# Successive mutations of a nanobody against a *Pseudomonas* lysozyme inhibitor

## The starting design and its modelled pose

The target was a lysozyme inhibitor from *Pseudomonas*, a protein that blocks the enzyme lysozyme. The binder was a nanobody, a single antibody domain that contacts its target mainly through three loops, CDR1 to CDR3. All structures and all changes in binding described here were computed, not measured. Residues are numbered sequentially along each chain shown.

Target sequence: MKLTPSLLLGTLFTCCALQATAADQYLPDLVQKAPYKAAYAKMLVLPEWISQAKGTATPLRKVKLGDDTVLVGNVCKPHDCKDNQLVVVFNAKGTQSWGLLATREDSDGAFEKHYLGSPSEAVRALLETTFERDNPDD

Starting nanobody: QVQLQESGGGLVQAGGSLRLSCKASGISIGRYLMTWYRQAPGKERELVALIDSKSRIRTVDSVKGRFTISRDNVQNTVYLEMNNLKPEDTAVYYCNANDFWEVEGYWGQGTQVTVSS

The predicted pose of the binder on its target:
């Protein structure tokens, strides 16, 4: 009995299609595609005091950083300000921003600190100095 | 009358070492973010290393492991120890002091570092 080339080709095509669907088995690849991209983005929810800066704040300050002038601000969580703070820096044009998110579970504990927006070493130093002036015991 | 005076620059062969000093007067450097910047011809001034009022150090990746910032609060002086120098380190090196609150930043006049191949 002759096996037809069409049957063998059909089998290889099915295997290739399965391998193509297997290429989406990693999270980085999956979240680039609909409908997963939108659902993944919706899961990334931050509290409004962070995402919308809806909290208690002090006045903005213009600060020299090397040759640049930057804008420094802060916001903290309503009714829990001591333990939940965000410092933000904008470049002079307002087109870039960086942050230091500092939170702790207890007022007796150490802050967990996270840089946001991939700040340079100079911006990191400004963020830390600003936070520490607001928190001299830490 | 705040003054920052850099010294210790010069001409050095690639692979060599230099130690820069920034002597301050009119401020106490221990209360300041002390920063070394450098500017190569035709380029923007760029951060090299800094030491803050809590003695925390930050160094850019291009010089990490080769350059070390330090300070002596008694001598009111900041140092930059530069080892394994490369031609791309050729620049004018500037000392800066800033507290980000009450004081405009202060700059030194700079010291030239030239690394020959």
């Amino acid at each position: 009995m002759k096996l037809t080339p069409s049957l063998l080709l059909g089998t290889l095509f099915t295997c290739c299609a399965l391998q193509a669907t297997a290429a989406d088995q990693y999270l980085p690849d999956l979240v680039q595609k609909a409908p997963y991209k939108a659902a993944y983005a919706k899961m990334l929810v931050l509290p409004e005091w962070i995402s919308q800066a809806k909290g208690t704040a002090t006045p903005l300050r213009k600060v020299k950083l090397g040759d640049d002038t930057v804008l420094v601000g802060n916001v903290c969580k309503p009714h829990d300000c001591k333990d939940n703070q965000l410092v933000v820096v904008f470049n002079a044009k307002g087109t870039q921003s960086w942050g230091l998110l500092a939170t702790r579970e207890d007022s007796d504990g150490a802050f967990e600190k996270h840089y946001l927006g991939s700040p340079s070493e100079a911006v990191r130093a400004l963020l830390e100095t600003t936070f520490e002036r607001d928190n001299p015991d830490d | 009358q705040v003054q920052l005076q850099e010294s210790g620059g010069g001409l050095v062969q690639a692979g060599g070492s230099l130690r820069l000093s920034c002597k301050a007067s009119g401020i106490s450097i221990g209360r300041y973010l002390m920063t070394w910047y450098r500017q190569a011809p035709g380029k923007e001034r760029e951060l090299v290393a800094l030491i803050d009022s809590k003695s925390r150090i930050r160094t850019v990746d291009s010089v990490k492991g080769r350059f070390t910032i330090s300070r002596d609060n008694v001598q009111n002086t900041v140092y930059l120890e530069m080892n394994n120098l490369k031609p791309e380190d050729t620049a004018v090196y500037y000392c800066n002091a800033n507290d980000f609150w009450e004081v405009e930043g202060y700059w030194g006049q700079g010291t030239q570092v030239t690394v020959s191949s």

In the modelled pose, the nanobody covered a strand edge of the target (Arg61 to Leu65), the adjoining loop (Gly66 and Asp67) and a helix running from Glu121 to Arg133. Phe100 in CDR3 lay against the target's Val63, Leu65, Leu126 and Thr129. In CDR2, Arg56 and Arg58 formed salt bridges with the helix's acids, while Leu50 rested on Ala125. The framework contributed Tyr37 and Trp107, both against Gly66, Leu47 against Glu121 and Ala122, and Arg45, which paired with Asp67.

Each variant below is compared with the reference, meaning the best design up to that point.

## K54R, W101F and E102R

The first variant carried one mutation in CDR2 and two in CDR3. Lys54 had lain against the target's Glu132, and Trp101 against Arg61 and Arg133. Glu102 had no steady contact.

The variant ranked worse, and the reference was kept. No reliable placement was predicted for the new side chains, so the contacts do not explain the result. Both Arg54 and Phe101 preserved the general character of the residues they replaced.

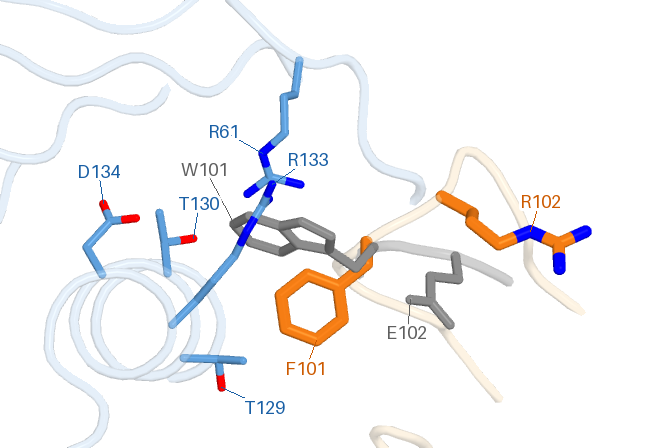
Close-up of W101F and E102R, with old side chains in gray, new ones in orange and target residues, including Arg61, Thr129 and Arg133, in blue. Here and below, any dashes link polar atoms that lie close in one sampled model; the text goes by what most predictions agree on, which may be fewer bonds.

## L33F, R56Q and F100K

These mutations touched all three loops. Leu33 in CDR1 had rested on the target's Ala125. Arg56 in CDR2 had bridged Glu128 and Glu132, although it also sat near the like-charged Lys113. Phe100 in CDR3 had filled the greasy patch around Val63, Leu65 and Leu126, and its backbone had hydrogen-bonded to Arg61.

Computed binding went down sharply, and the reference stood. The model gave no dependable pose. A likely contributor was F100K, which would have set a charged side chain against a hydrophobic surface.

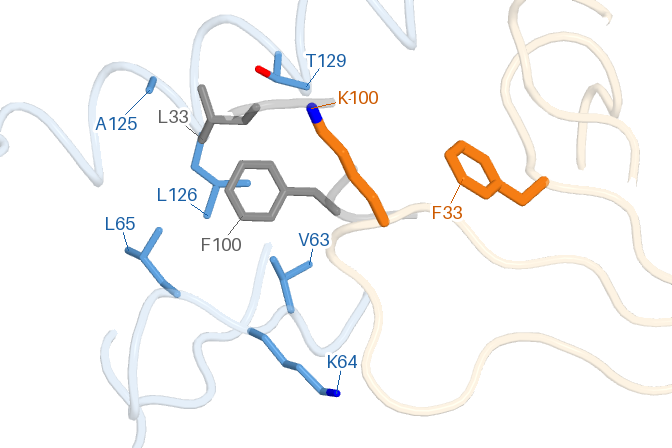
Close-up of L33F and F100K, with the target's Val63, Leu65, Ala125 and Leu126 among the residues drawn.

## L33I, K54E, T59S and D99E

Leu33 again gave up its place on the target's Ala125, and Lys54 its place against Glu132. Thr59 in CDR2 had only grazed Glu121. Asp99 in CDR3 had hydrogen-bonded to Arg133 through its backbone.

This variant ranked far worse and was not carried forward. Its pose was too uncertain to show new contacts. K54E may have hurt by bringing a negative charge towards the acidic Glu132.

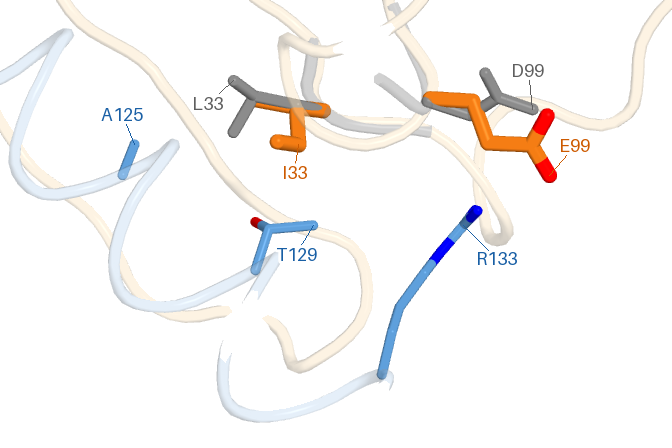
Close-up of L33I and D99E, with the variant laid onto the earlier design's pose beside the target's Ala125, Thr129 and Arg133.

## L33N, K54R and V103D

Here Leu33, on the target's Ala125, became a polar asparagine. Lys54, against Glu132, became arginine. Val103 in CDR3, which had no steady contact, became aspartate.

The modelled interaction got stronger, and this variant became the new reference. Asn33 hydrogen-bonded to the target's Thr129, Arg54 formed a salt bridge with Glu132, and Asp103 lightly touched Lys64. Elsewhere, Phe100 gained contact with Ala125, while Leu47 lost Glu121. The pairing of opposite charges at Arg54 plausibly helped, but the three mutations were not separated.

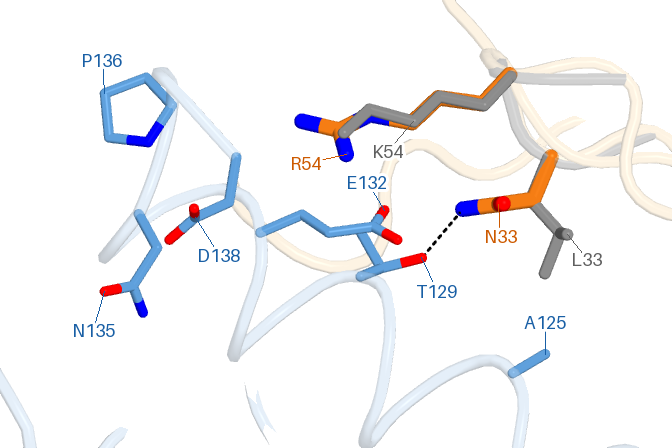
Close-up of L33N and K54R, with the target's Ala125, Thr129, Glu132 and Pro136 among the residues drawn.

## R54L, R56N and W101Y

Two CDR2 arginines were replaced together. Arg54 had paired with the target's Glu132, and Arg56 with both Glu128 and Glu132. In CDR3, Trp101 had packed against Arg61 and Arg133.

Computed binding fell by a large margin, leaving the reference unchanged. No trustworthy pose emerged. Losing two positive charges opposite an acidic stretch of helix offers a reasonable explanation, though the change at Trp101 cannot be excluded.

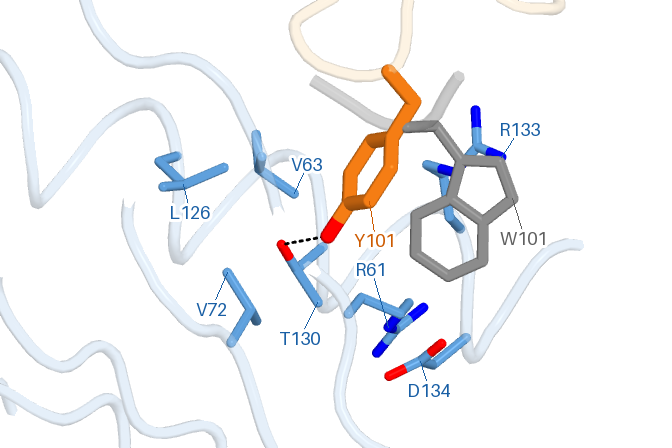
Close-up of W101Y, with the target's Arg61, Val63, Thr130 and Arg133 among the residues drawn.

## R56I, W101L and D103S

Arg56, with its salt bridges to the target's Glu128 and Glu132, became isoleucine. Trp101, set against Arg61 and Arg133, became leucine. Asp103, which lightly touched Lys64, became serine.

The variant ranked worse than the reference, which was retained. Ile56 made no steady contact, and Leu101 kept Arg133 but lost Arg61. Ser103 brushed Lys62 and Lys64. The missing positive charge at position 56 probably contributed, since isoleucine cannot pair with acids.

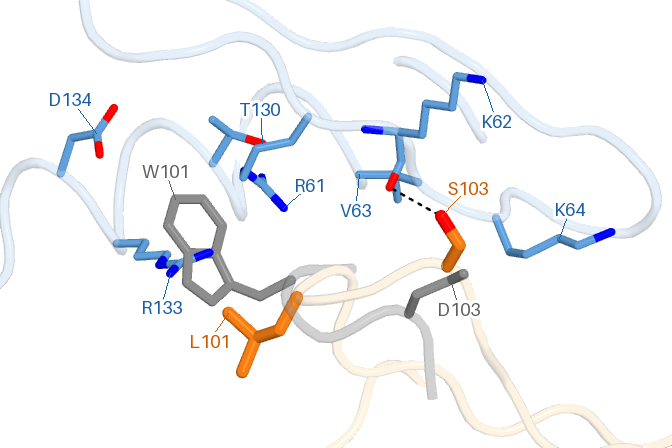
Close-up of W101L and D103S, with the target's Arg61, Lys62, Lys64 and Arg133 among the residues drawn.

## S28A, R56K and D99N

Ser28 in CDR1 had no steady contact. Arg56 was exchanged for the other long, positively charged side chain, lysine, facing the target's Glu128 and Glu132. Asp99, which in the reference only grazed Thr129, became its uncharged counterpart.

The modelled interaction became much weaker, and the reference held. With no confident placement and such modest chemical changes, the contacts do not account for the size of the drop.

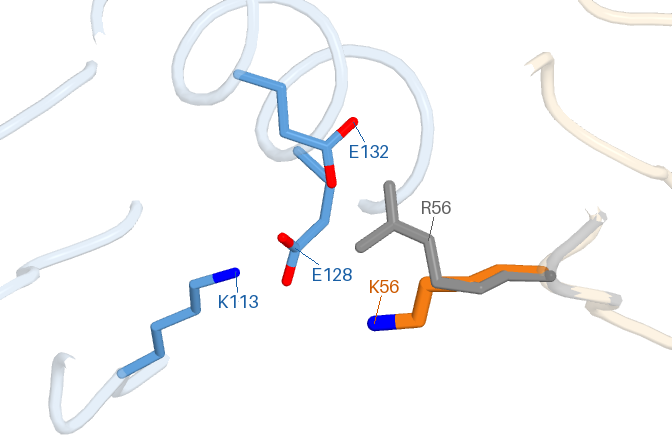
Close-up of R56K, with the variant laid onto the earlier design's pose near the target's Lys113, Glu128 and Glu132.

## R54K, R56F, R58W and N98W

Three CDR2 arginines changed at once. Arg54 and Arg56 had paired with the helix acids as before. Arg58 had bridged the target's Glu121 and Glu128, hydrogen-bonded to Tyr115 and packed on Arg124 and Ala125. In CDR3, the side chain of Asn98 had hydrogen-bonded to the backbone of Lys64.

This variant ranked far worse and was set aside, again without a reliable pose. Replacing Arg56 and Arg58 with uncharged aromatics would have removed their pairing with the acids, a likely part of the loss.

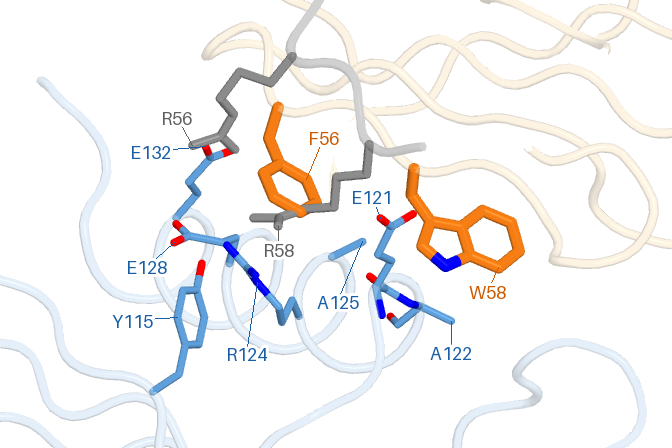
Close-up of R56F and R58W, with the target's Tyr115, Glu121, Glu128 and Glu132 among the residues drawn.

## R58P, N98H and F100R

Arg58, with its contacts to the target's Glu121, Glu128 and Tyr115, became proline. Asn98, bonded to the backbone of Lys64, became histidine. Phe100, on the patch formed by Val63, Leu65, Ala125 and Leu126, became arginine.

Computed binding dropped steeply, so the reference remained in place. No pose could be trusted. A charged side chain at position 100 would suit that greasy patch poorly, but the other two mutations may also have mattered.

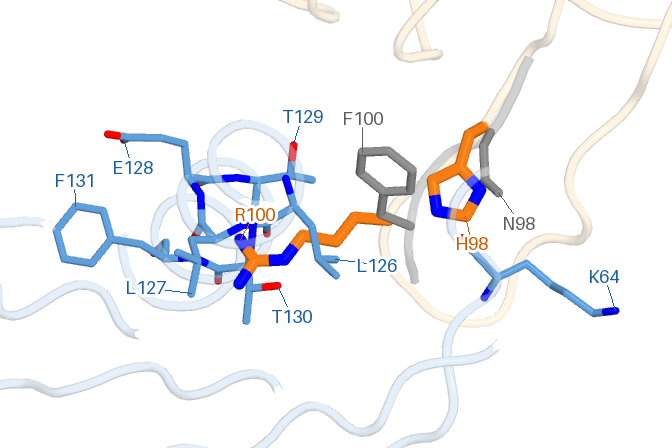
Close-up of N98H and F100R, with the variant laid onto the earlier design's pose and the target's Lys64, Leu126 and Thr129 among the residues drawn.

## S53A, R56K, W101F and G105Q

Ser53 in CDR2 and Gly105 in CDR3 had no steady contacts. Arg56 had its salt bridges to the target's Glu128 and Glu132, and Trp101 lay on Arg61 and Arg133.

The variant ranked better and became the new reference. Lys56 showed no steady contact, and neither did Ala53. Phe101 kept both arginines and added Thr129. Gln105 packed on Lys64 and Gly66, and its side chain hydrogen-bonded to the backbone of Gly66. The binder's Arg45 also gained packing on Asp67. The new polar contact from Gln105 is a plausible source of the gain, though it was not tested alone.

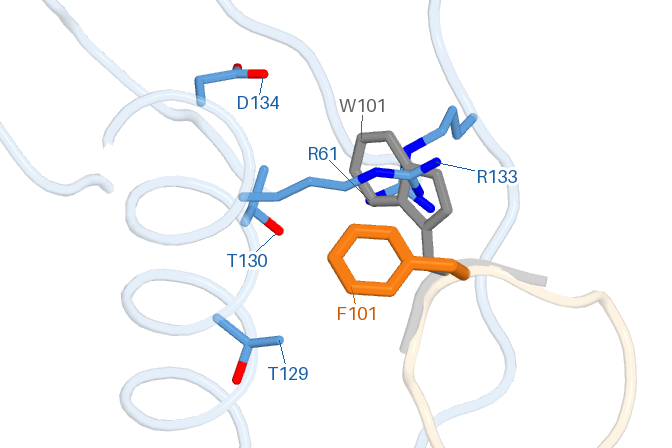
Close-up of W101F, with the target's Arg61, Thr129, Thr130 and Arg133 among the residues drawn.

## R58V, F100Y and D103F

In the reference, Arg58 paired with the target's Glu121, hydrogen-bonded to Tyr115 and packed on Arg124 and Ala125. Phe100 occupied the hydrophobic patch, and Asp103 grazed Lys64.

The modelled interaction weakened, and the reference was kept. Val58 retained only packing on Glu121. Tyr100 preserved most of phenylalanine's contacts but lost Ala125, while Phe103 gained Lys62, Val63, Lys64 and Thr69. Lys56 now bridged Glu128, yet Arg45 lost its packing on Asp67 and Arg54 its bond to the backbone of Pro136. The loss of charge and polar contact at position 58 may have outweighed the gains.

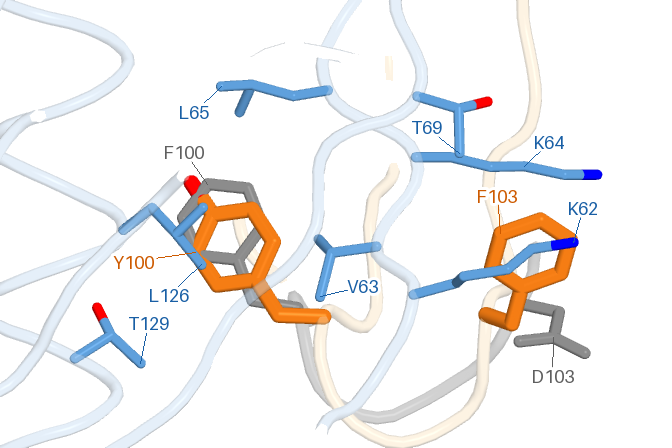
Close-up of F100Y and D103F, with the target's Lys62, Val63, Leu65 and Leu126 among the residues drawn.

## F100L, F101W and Q105G

All three mutations fell in CDR3. Phe100 sat on the target's hydrophobic patch, Phe101 on Arg61, Thr129 and Arg133, and Gln105 on Lys64 and Gly66.

This variant ranked far worse, and the reference did not change. The pose was unresolved. Trp101 and Gly105 had both been present in an earlier reference, so Leu100, smaller and not aromatic, is the likelier cause, though not a proven one.

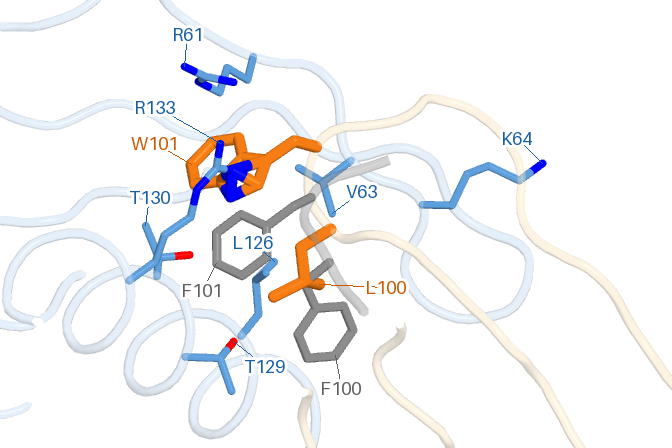
Close-up of F100L and F101W, with the target's Arg61, Val63, Leu126 and Arg133 among the residues drawn.

## N33M, E102R and D103G

These positions were lightly engaged. Asn33 now only grazed the target's Thr129, Glu102 had no steady contact, and Asp103 grazed Lys64.

Computed binding was essentially unchanged, so the reference stayed. Met33 brushed Leu65 and Ala125, while Arg102 and Gly103 made no steady contact. Phe100 lost its contact with Ala125. With so little contact at stake, a near-neutral result is unsurprising.

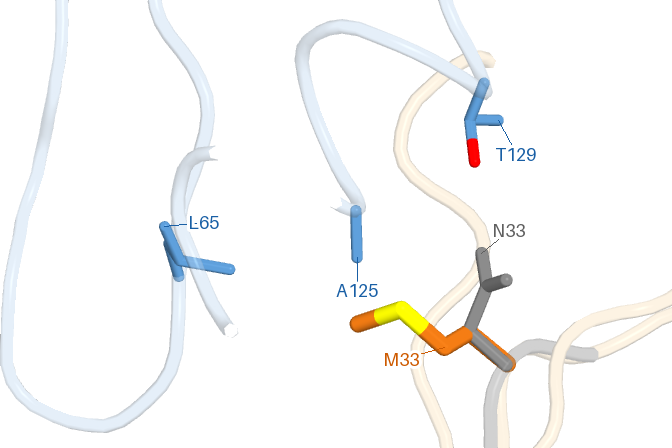
Close-up of N33M beside the target's Leu65, Ala125 and Thr129.

## N98Y, F100S and D103K

Asn98 held the backbone of the target's Lys64, Phe100 covered the hydrophobic patch, and Asp103 grazed Lys64.

The variant ranked far worse and was dropped, with no dependable pose. Serine is too small and polar to replace phenylalanine on that patch, which probably accounts for some of the loss.

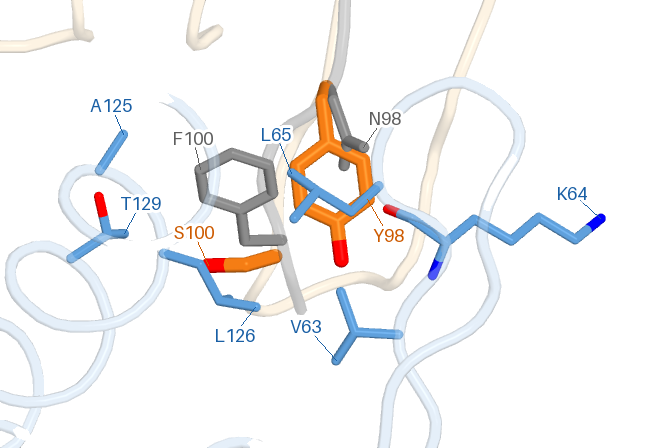
Close-up of N98Y and F100S, with the variant laid onto the earlier design's pose and the target's Val63, Lys64, Leu65 and Leu126 among the residues drawn.

## L50A, R54G, R58F and F101I

Leu50 rested on the target's Ala125. Arg54 paired with Glu132 and bonded to the backbone of Pro136. Arg58 paired with Glu121, and Phe101 packed on Arg61, Thr129 and Arg133.

The modelled interaction became far weaker, and the reference was retained. No confident pose was obtained. Removing two positive charges that faced acids is a likely contributor among four simultaneous changes.

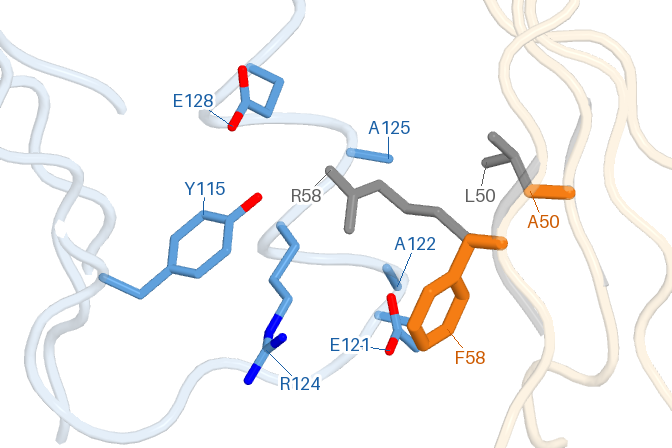
Close-up of L50A and R58F, with the variant laid onto the earlier design's pose and the target's Tyr115, Glu121 and Ala125 among the residues drawn.

## R31D, N33M, D52T and E102R

Arg31 in CDR1 and Glu102 had no steady contacts, and Asn33 grazed the target's Thr129. Asp52 in CDR2 sat close to the like-charged Glu132.

The variant ranked better and replaced the reference. Thr52 and Met33 made only light contacts, the former with Thr129 and the latter with Leu65 and Ala125. Asp31 and Arg102 made none that held. Lys56 gained a salt bridge with Glu128, whereas Arg45 lost packing on Asp67 and Phe100 lost Ala125. Relief of the repulsion between Asp52 and Glu132 may explain part of the gain.

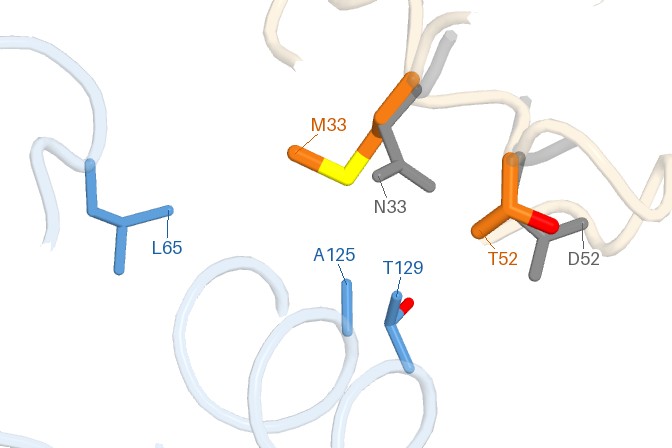
Close-up of N33M and D52T beside the target's Leu65, Ala125 and Thr129.

## The final design

This last variant was the best overall, with predicted binding far stronger than that of the starting design.

Final nanobody: QVQLQESGGGLVQAGGSLRLSCKASGISIGDYMMTWYRQAPGKERELVALITARSKIRTVDSVKGRFTISRDNVQNTVYLEMNNLKPEDTAVYYCNANDFFRDEQYWGQGTQVTVSS

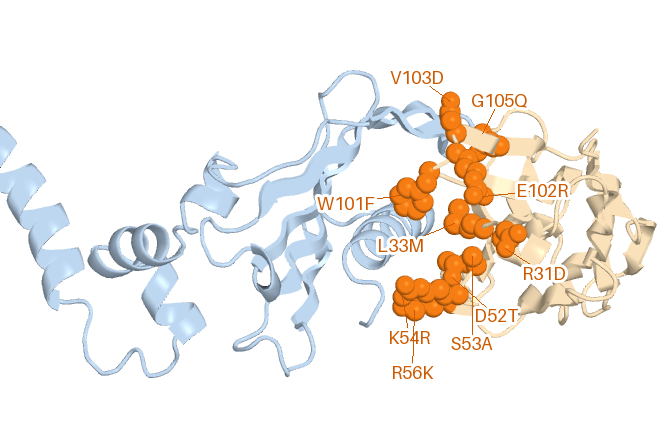
The whole final complex, with the target in pale blue, the binder in pale orange and the side chains that differ from the start as orange spheres.

## What this target wants from a binder

The predictions favored a large, flat hydrophobic residue at position 100, against the target's Val63, Leu65 and Leu126. Lysine, arginine, serine and leucine there all accompanied large losses, and tyrosine a smaller one, always alongside other mutations.

The acidic face of the helix called for positive charge in CDR2. Every replacement of Arg58, whether tryptophan, proline, valine or phenylalanine, came with weaker predicted binding. Arginine at position 54 suited Glu132, while position 56 accepted lysine in the better designs. Uncharged residues at 56 appeared only in variants that ranked worse. Negative charge facing Glu132 is best avoided, as K54E and D52T both suggest.

Asn98 and Gln105 supplied side chains able to bond to the target's backbone at Lys64 and Gly66. Bulkier residues at 98 appeared only in far weaker variants. At position 101, phenylalanine served in the best designs, and leucine and isoleucine did not. Leu50 and the framework contacts are sensible to keep, although they were barely tested. Positions 33 and 102 seemed more tolerant. Because mutations were always combined, these preferences remain inferences from computed results.